# Fitting a helical minibinder to RecX

A protein surface that mixes hydrocarbon with charge poses a double problem: a partner must cover the nonpolar groups while compensating the polar ones for any water they lose. This site on the bacterial regulatory protein RecX sets leucines among arginines, carboxylates and amides.

Target sequence: MPETSLRNKALDFLGRREHSVKELRNKISKYSDNSEEVEEVISELIKNNLLSDERYAQALIQQKYQSGYGPNHIEMYLREKGIEHELFNLHSDEFDWVESCKDLAKKKLRSKLLEGKEKEKILRFLSYRGFNYEIIKSALNDLD

Starting binder, 64 residues: SEEHRLLMKIAARSSRLLRRLEARVPAAIASSSSTEEFIERGERWVSKTSRDLQSARELADRAQ

Structures and changes in binding are all computed predictions, not laboratory measurements. Each round mutates the incumbent, the best design so far, and is judged against it. Target residues are marked as RecX; all others belong to the binder.

## Round 1: F38W

F38, on the binder's second helix, rests against RecX E94. With F38W, the predicted hold on the target loosens sharply, and the variant cannot be placed reliably. The larger indole may not fit the space available. The starting design remains the incumbent.

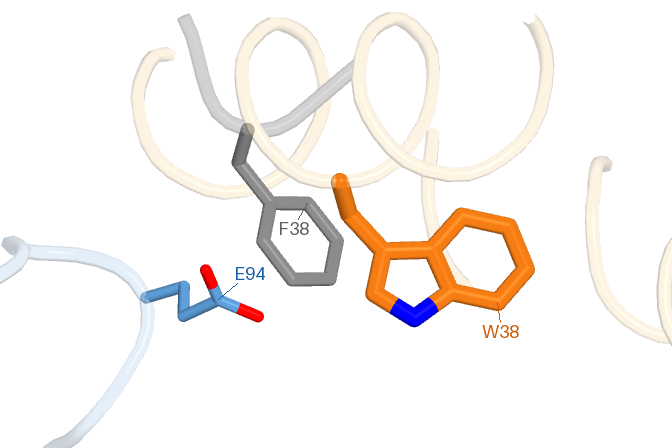
F38W overlaid on the earlier pose near RecX E94, with the old side chain gray, the new one orange and target residues blue. Here and below, any dashes link polar atoms that lie close in one sampled model; the text follows the consensus of the predictions, so the two can differ.

## Round 2: R24H

R24, on the first helix, hydrogen-bonds to RecX Q62. Grafting R24H onto the incumbent greatly loosens its modelled grip, and the mutation is dropped. No dependable complex emerges. Histidine is shorter and mostly neutral, so lost reach or charge could matter as much as that particular bond.

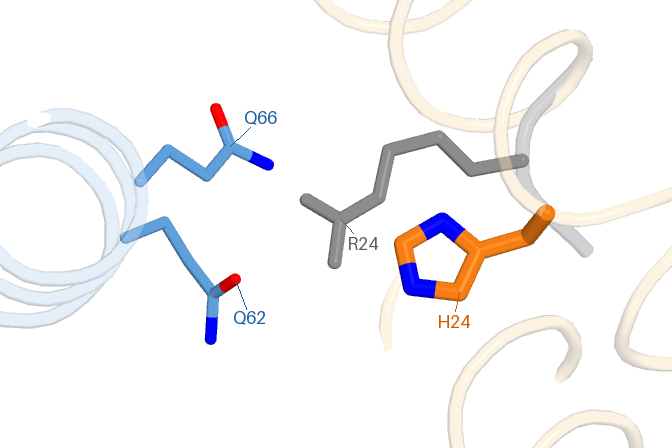
R24H overlaid on the earlier pose, with RecX Q62 and Q66.

## Round 3: K9R

K9, on the first helix, lies against RecX G15 and near the like charge of RecX R16. With K9R, binding is expected to stay about level, so lysine is kept. Arginine adds a salt bridge to RecX D12 but retains both old neighbours. Perhaps the new pair barely repays the cost of displacing water.

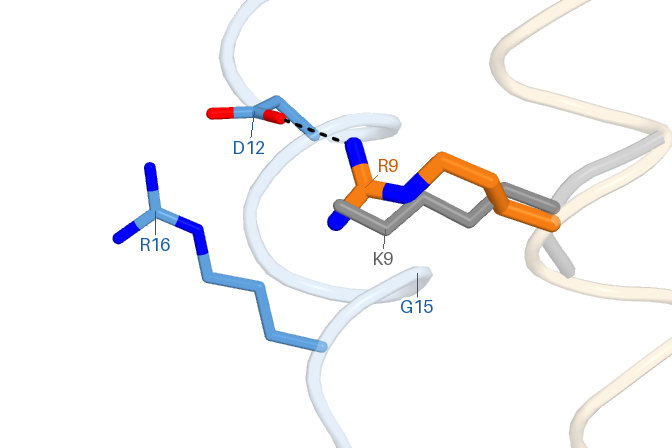
K9R with RecX D12, G15 and R16.

## Round 4: E2R

E2, at the start of the first helix, only grazes RecX T4 and N8. With E2R, the computed hold weakens severely, and glutamate stays. The variant has no trustworthy placement, and such light contacts hardly explain the loss. Charge reversal may disfavor the helix's amino end, where acidic residues are usually stabilizing.

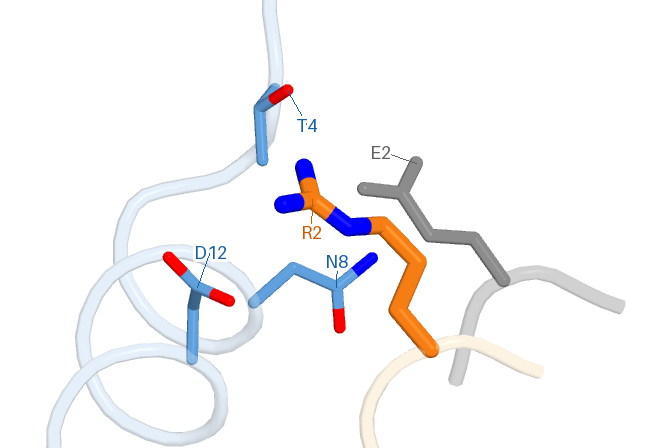
E2R overlaid on the earlier pose, with RecX T4, N8 and D12.

## Round 5: L7V

L7, on the first helix, nestles against RecX L11 and L50. Introducing L7V greatly loosens the predicted grip, leaving the incumbent in place. The binding geometry becomes uncertain. Valine is still nonpolar, but it probably falls short of the two leucines, and its branching near the backbone suits a helix less well.

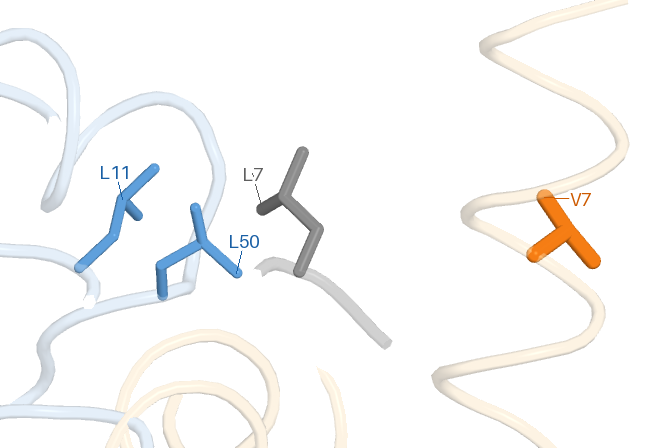
L7V overlaid on the earlier pose, with RecX L11 and L50.

## Round 6: E3I

E3, on the first helix, forms a salt bridge with RecX R7. For E3I, binding is expected to fall far below the incumbent's, and the variant is set aside. No convincing arrangement is found. Isoleucine cannot pair with arginine, which suggests that the missing carboxylate matters.

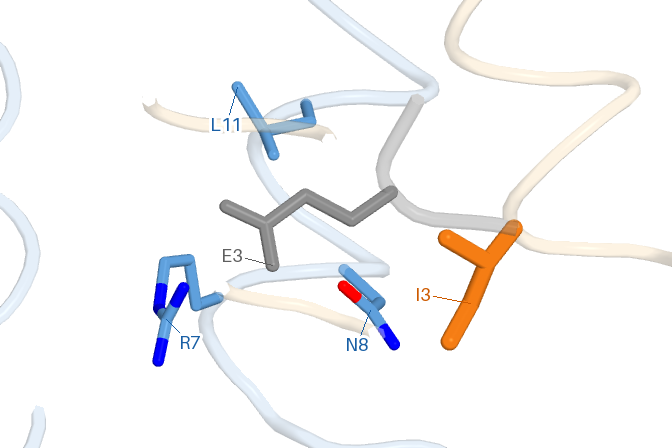
E3I with RecX R7, N8 and L11.

## Round 7: L7N

L7N puts an amide where leucine meets RecX L11 and L50. The modelled hold loosens drastically, so leucine stays. The complex is again poorly defined. Asparagine is both short and polar; taken with valine, it suggests that this position needs nonpolar character and enough length.

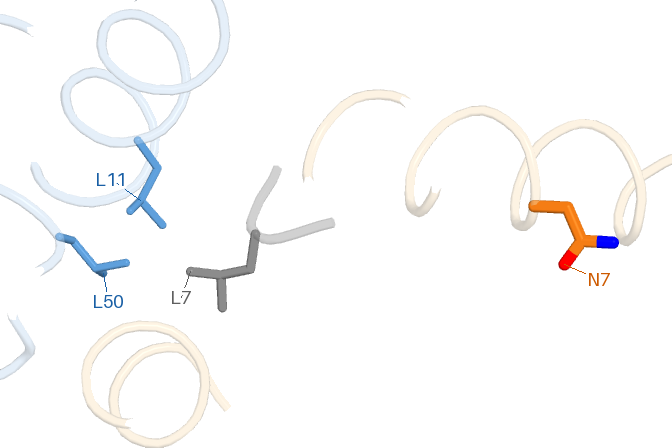
L7N overlaid on the earlier pose, with RecX L11 and L50.

## Round 8: E3Q and R13Y

E3 pairs with RecX R7. Further along the first helix, R13 hydrogen-bonds to the RecX L14 backbone, lies along RecX R17 and bridges to RecX E18, with the positive RecX R55 nearby. Grafting on E3Q and R13Y sharply loosens the predicted grip, and neither is kept. No reliable structure results. Each mutation removes a charge used in a salt bridge, a plausible cause, but their shares cannot be separated.

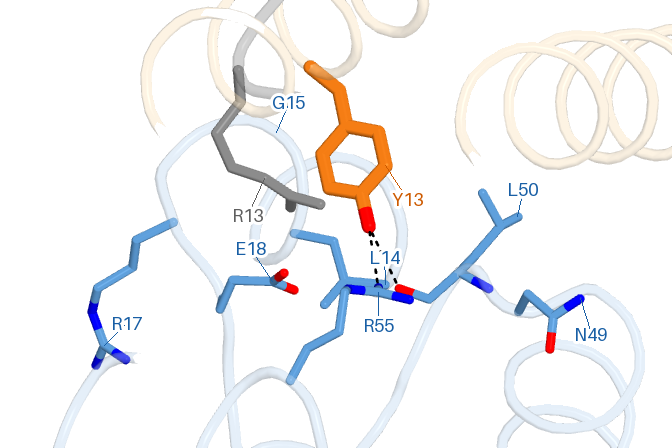
R13Y with its RecX neighbours, including L14, R17, E18 and R55.

## Round 9: K9R and I10A

K9 contacts RecX G15, while its neighbour I10 covers RecX L11 and L14. Once K9R and I10A are combined, binding is expected to decrease steeply, and the pair is discarded. The variant finds no clear seat. Because K9R alone changes little, I10A is the likely cause: a methyl group would leave the leucines largely uncovered.

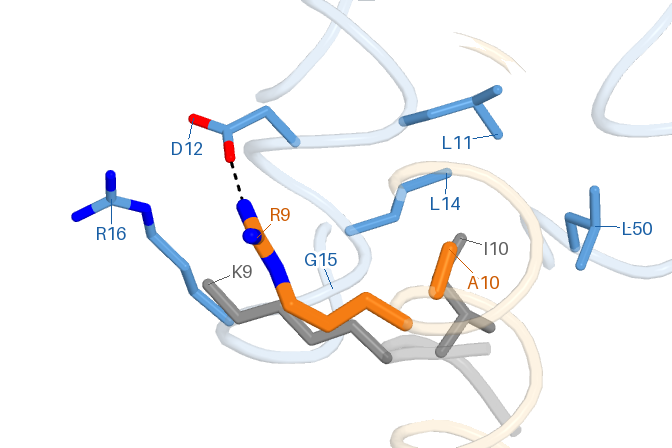
K9R and I10A with RecX L11, D12, L14, G15, R16 and L50.

## Round 10: S55A

S55, on the second helix, brushes RecX N48. With S55A, the computed hold loosens, and serine is retained. Alanine makes similarly faint contact, while the distant bond from R24 to RecX Q62 disappears. The hydroxyl may be useful at this polar edge, although the contacts give no clear explanation.

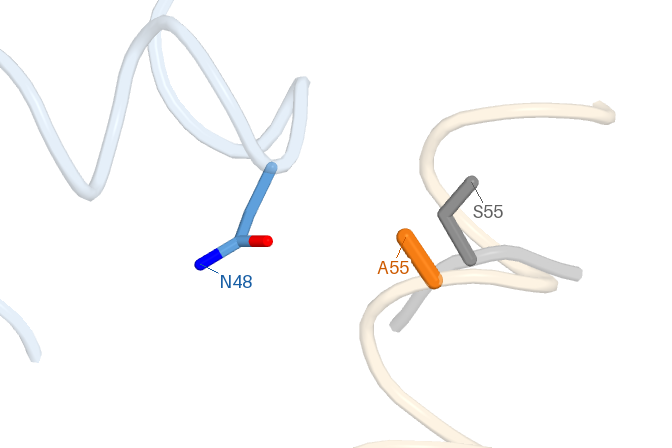
S55A beside RecX N48.

## Round 11: S15E

S15, on the first helix, has no lasting contact with the target. Grafting S15E onto the incumbent improves its predicted grip, and the variant becomes the new incumbent.

Glutamate makes no consistent contact either. Elsewhere, W45 gains RecX E54 and R55 and leaves RecX A59, K9 is no longer near RecX R16, and R24 loses its bond to RecX Q62, which therefore seems dispensable. The benefit is presumably indirect, through helix stability or overall charge.

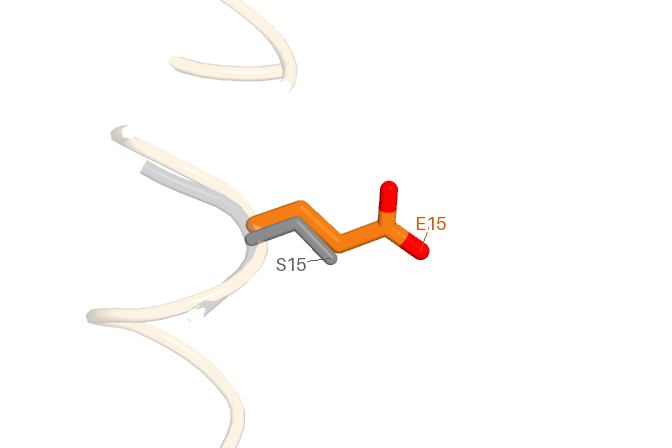
S15E, with no RecX residue close enough to be drawn.

## Round 12: F38H and W45R

On the second helix, F38 meets RecX E94 and W45 lies across RecX E54, R55 and Q58. With F38H and W45R together, binding is expected to increase, and both are carried forward.

H38 only skims RecX E94, whereas R45 forms a salt bridge with it and hydrogen-bonds to RecX Q58. I10 also reaches RecX L50 and D52 bonds to RecX N49, while hydrogen bonds from T35 to RecX D93 and from S55 to the RecX N48 backbone lapse. Arginine plausibly suits this polar, acidic patch better than tryptophan, but neither mutation is tested alone.

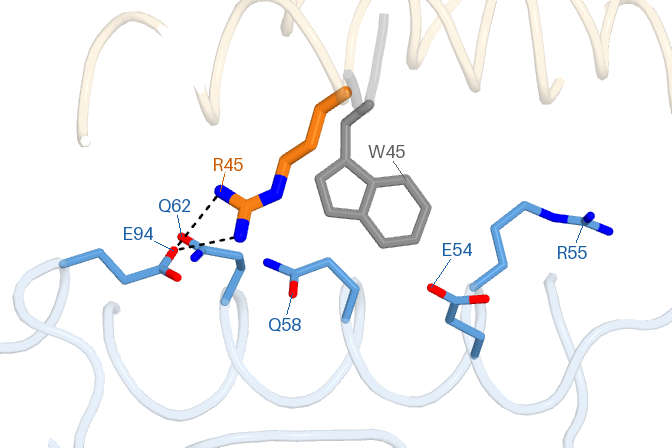
W45R with RecX E54, R55, Q58, Q62 and E94.

## Round 13: R13K

R13 still engages RecX R17, E18 and the L14 backbone. With R13K, the predicted hold is essentially unchanged, and arginine stays. Lysine keeps the salt bridge to RecX E18 but loses the backbone bond, suggesting that charge is the main requirement. Elsewhere, T35 regains its bond to RecX D93 and K9 loses a bridge to RecX D12.

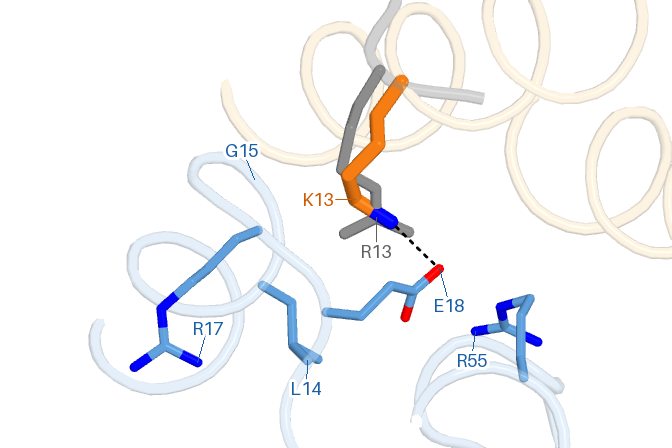
R13K with RecX L14, G15, R17, E18 and R55.

## Round 14: S14F

S14, on the first helix, makes no persistent target contact. Adding S14F improves the modelled grip, and this variant takes over as incumbent.

The ring settles against RecX L50 and R55. L17 also meets RecX R55, K9 meets RecX G15 and T35 bonds to RecX D93, although I10 leaves RecX L50 and D52 loses its bond to RecX N49. Phenylalanine probably fills unused space, offering a broad face to both a leucine and an arginine.

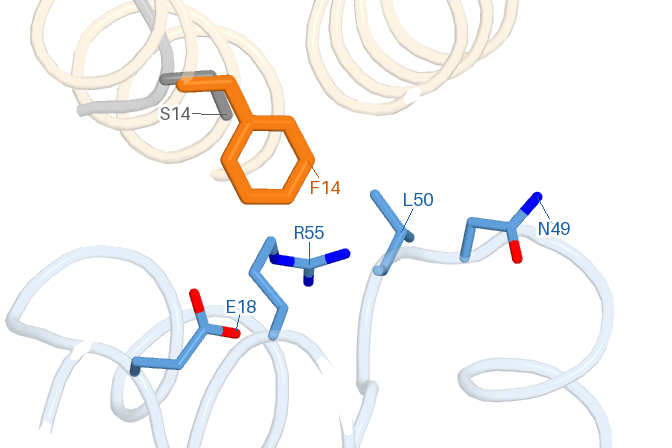
S14F with RecX E18, N49, L50 and R55.

## Round 15: L7M and L59T

L7 touches RecX L11 and L50, while L59, on the second helix, touches RecX N48 and L50. With L7M and L59T, binding is expected to stay roughly level, so neither is adopted. Methionine preserves both contacts, consistent with a need for nonpolar reach. Threonine gives up its predecessor's contacts and merely grazes RecX R7, so position 59 may be peripheral, unless the two effects cancel.

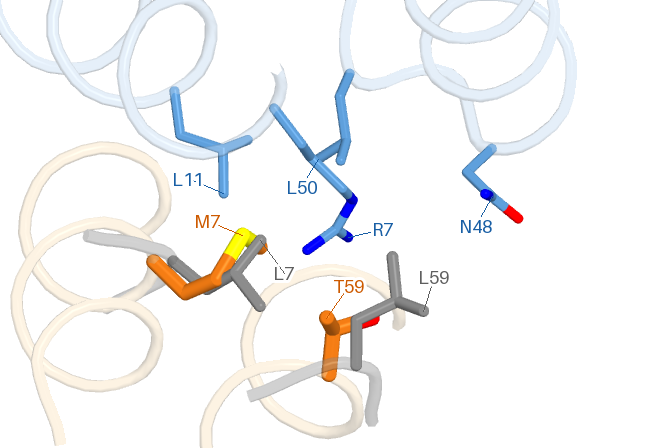
L7M and L59T with RecX R7, L11, N48 and L50.

## Round 16: L6G and K48T

L6, on the first helix, leans on RecX N8, L11 and D12; K48, on the second, has no regular partner in the incumbent. With L6G and K48T, the computed hold is about the same, and the incumbent stands. Glycine lightly meets RecX L11 and G15, T48 remains unengaged, and E3 now rests against RecX R7. That adjustment may compensate, but the contacts do not fully explain the tolerance.

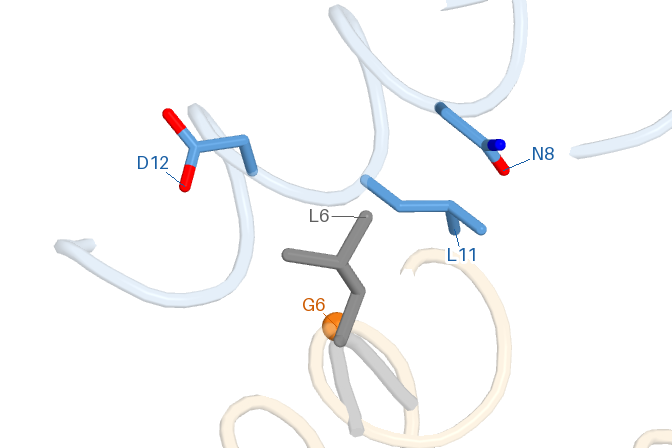
L6G with RecX N8, L11 and D12.

## Round 17: R13K and R41K

R13 engages RecX L14, R17 and E18. On the second helix, R41 hydrogen-bonds to RecX S92 and bridges to RecX D93 and E94. Grafting on R13K and R41K leaves the predicted grip about unchanged, and both arginines are kept. K13 reproduces the old contacts, this time including the backbone bond, while K41 retains only RecX S92. The lost bridges may be expendable because R45 also pairs with RecX E94.

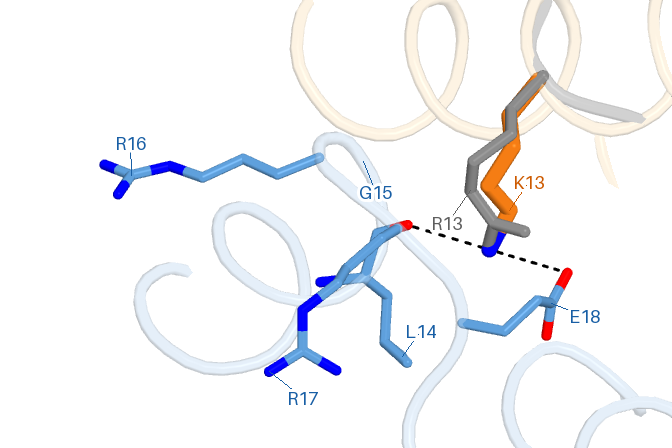
R13K with RecX L14, G15, R16, R17 and E18.

## The resulting design

The best design carries S14F, S15E, F38H and W45R. It is predicted to bind far better than the start, and its interface is modelled with confidence.

Final sequence: SEEHRLLMKIAARFERLLRRLEARVPAAIASSSSTEEHIERGERRVSKTSRDLQSARELADRAQ

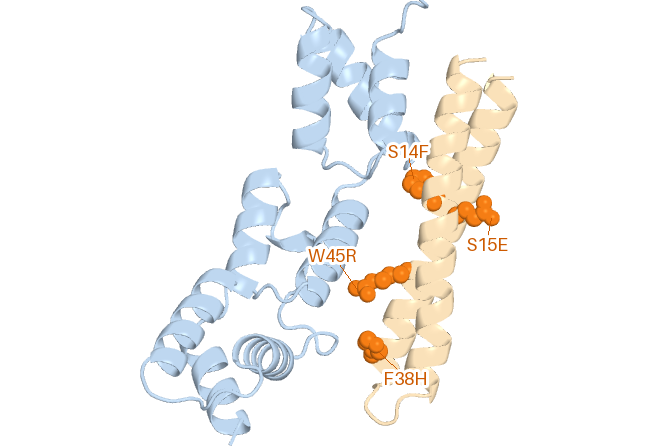
The final complex, with RecX pale blue, the binder pale orange and the side chains changed from the start as orange spheres.

## What RecX asks of a binder

The predictions favor nonpolar cover for RecX L11, L14 and L50: leucine or perhaps methionine at binder position 7, isoleucine at 10 and phenylalanine at 14. Around this core they favor complementary charges, with E3 facing RecX R7 and arginine or lysine at 13 facing RecX E18. On the second helix, they prefer R45, accompanied by H38, beside RecX Q58 and E94. Glutamate at 15 helps without a direct contact, while positions 6, 41, 48 and 59 appear tolerant in the pairs tested.

They disfavor short or polar residues at 7, alanine at 10 or 55, loss of the acid at 3, arginine at 2, histidine at 24 and tryptophan at 38. Added bulk is favored where it can reach the leucine patch, whereas an extra salt bridge alone need not improve predicted binding.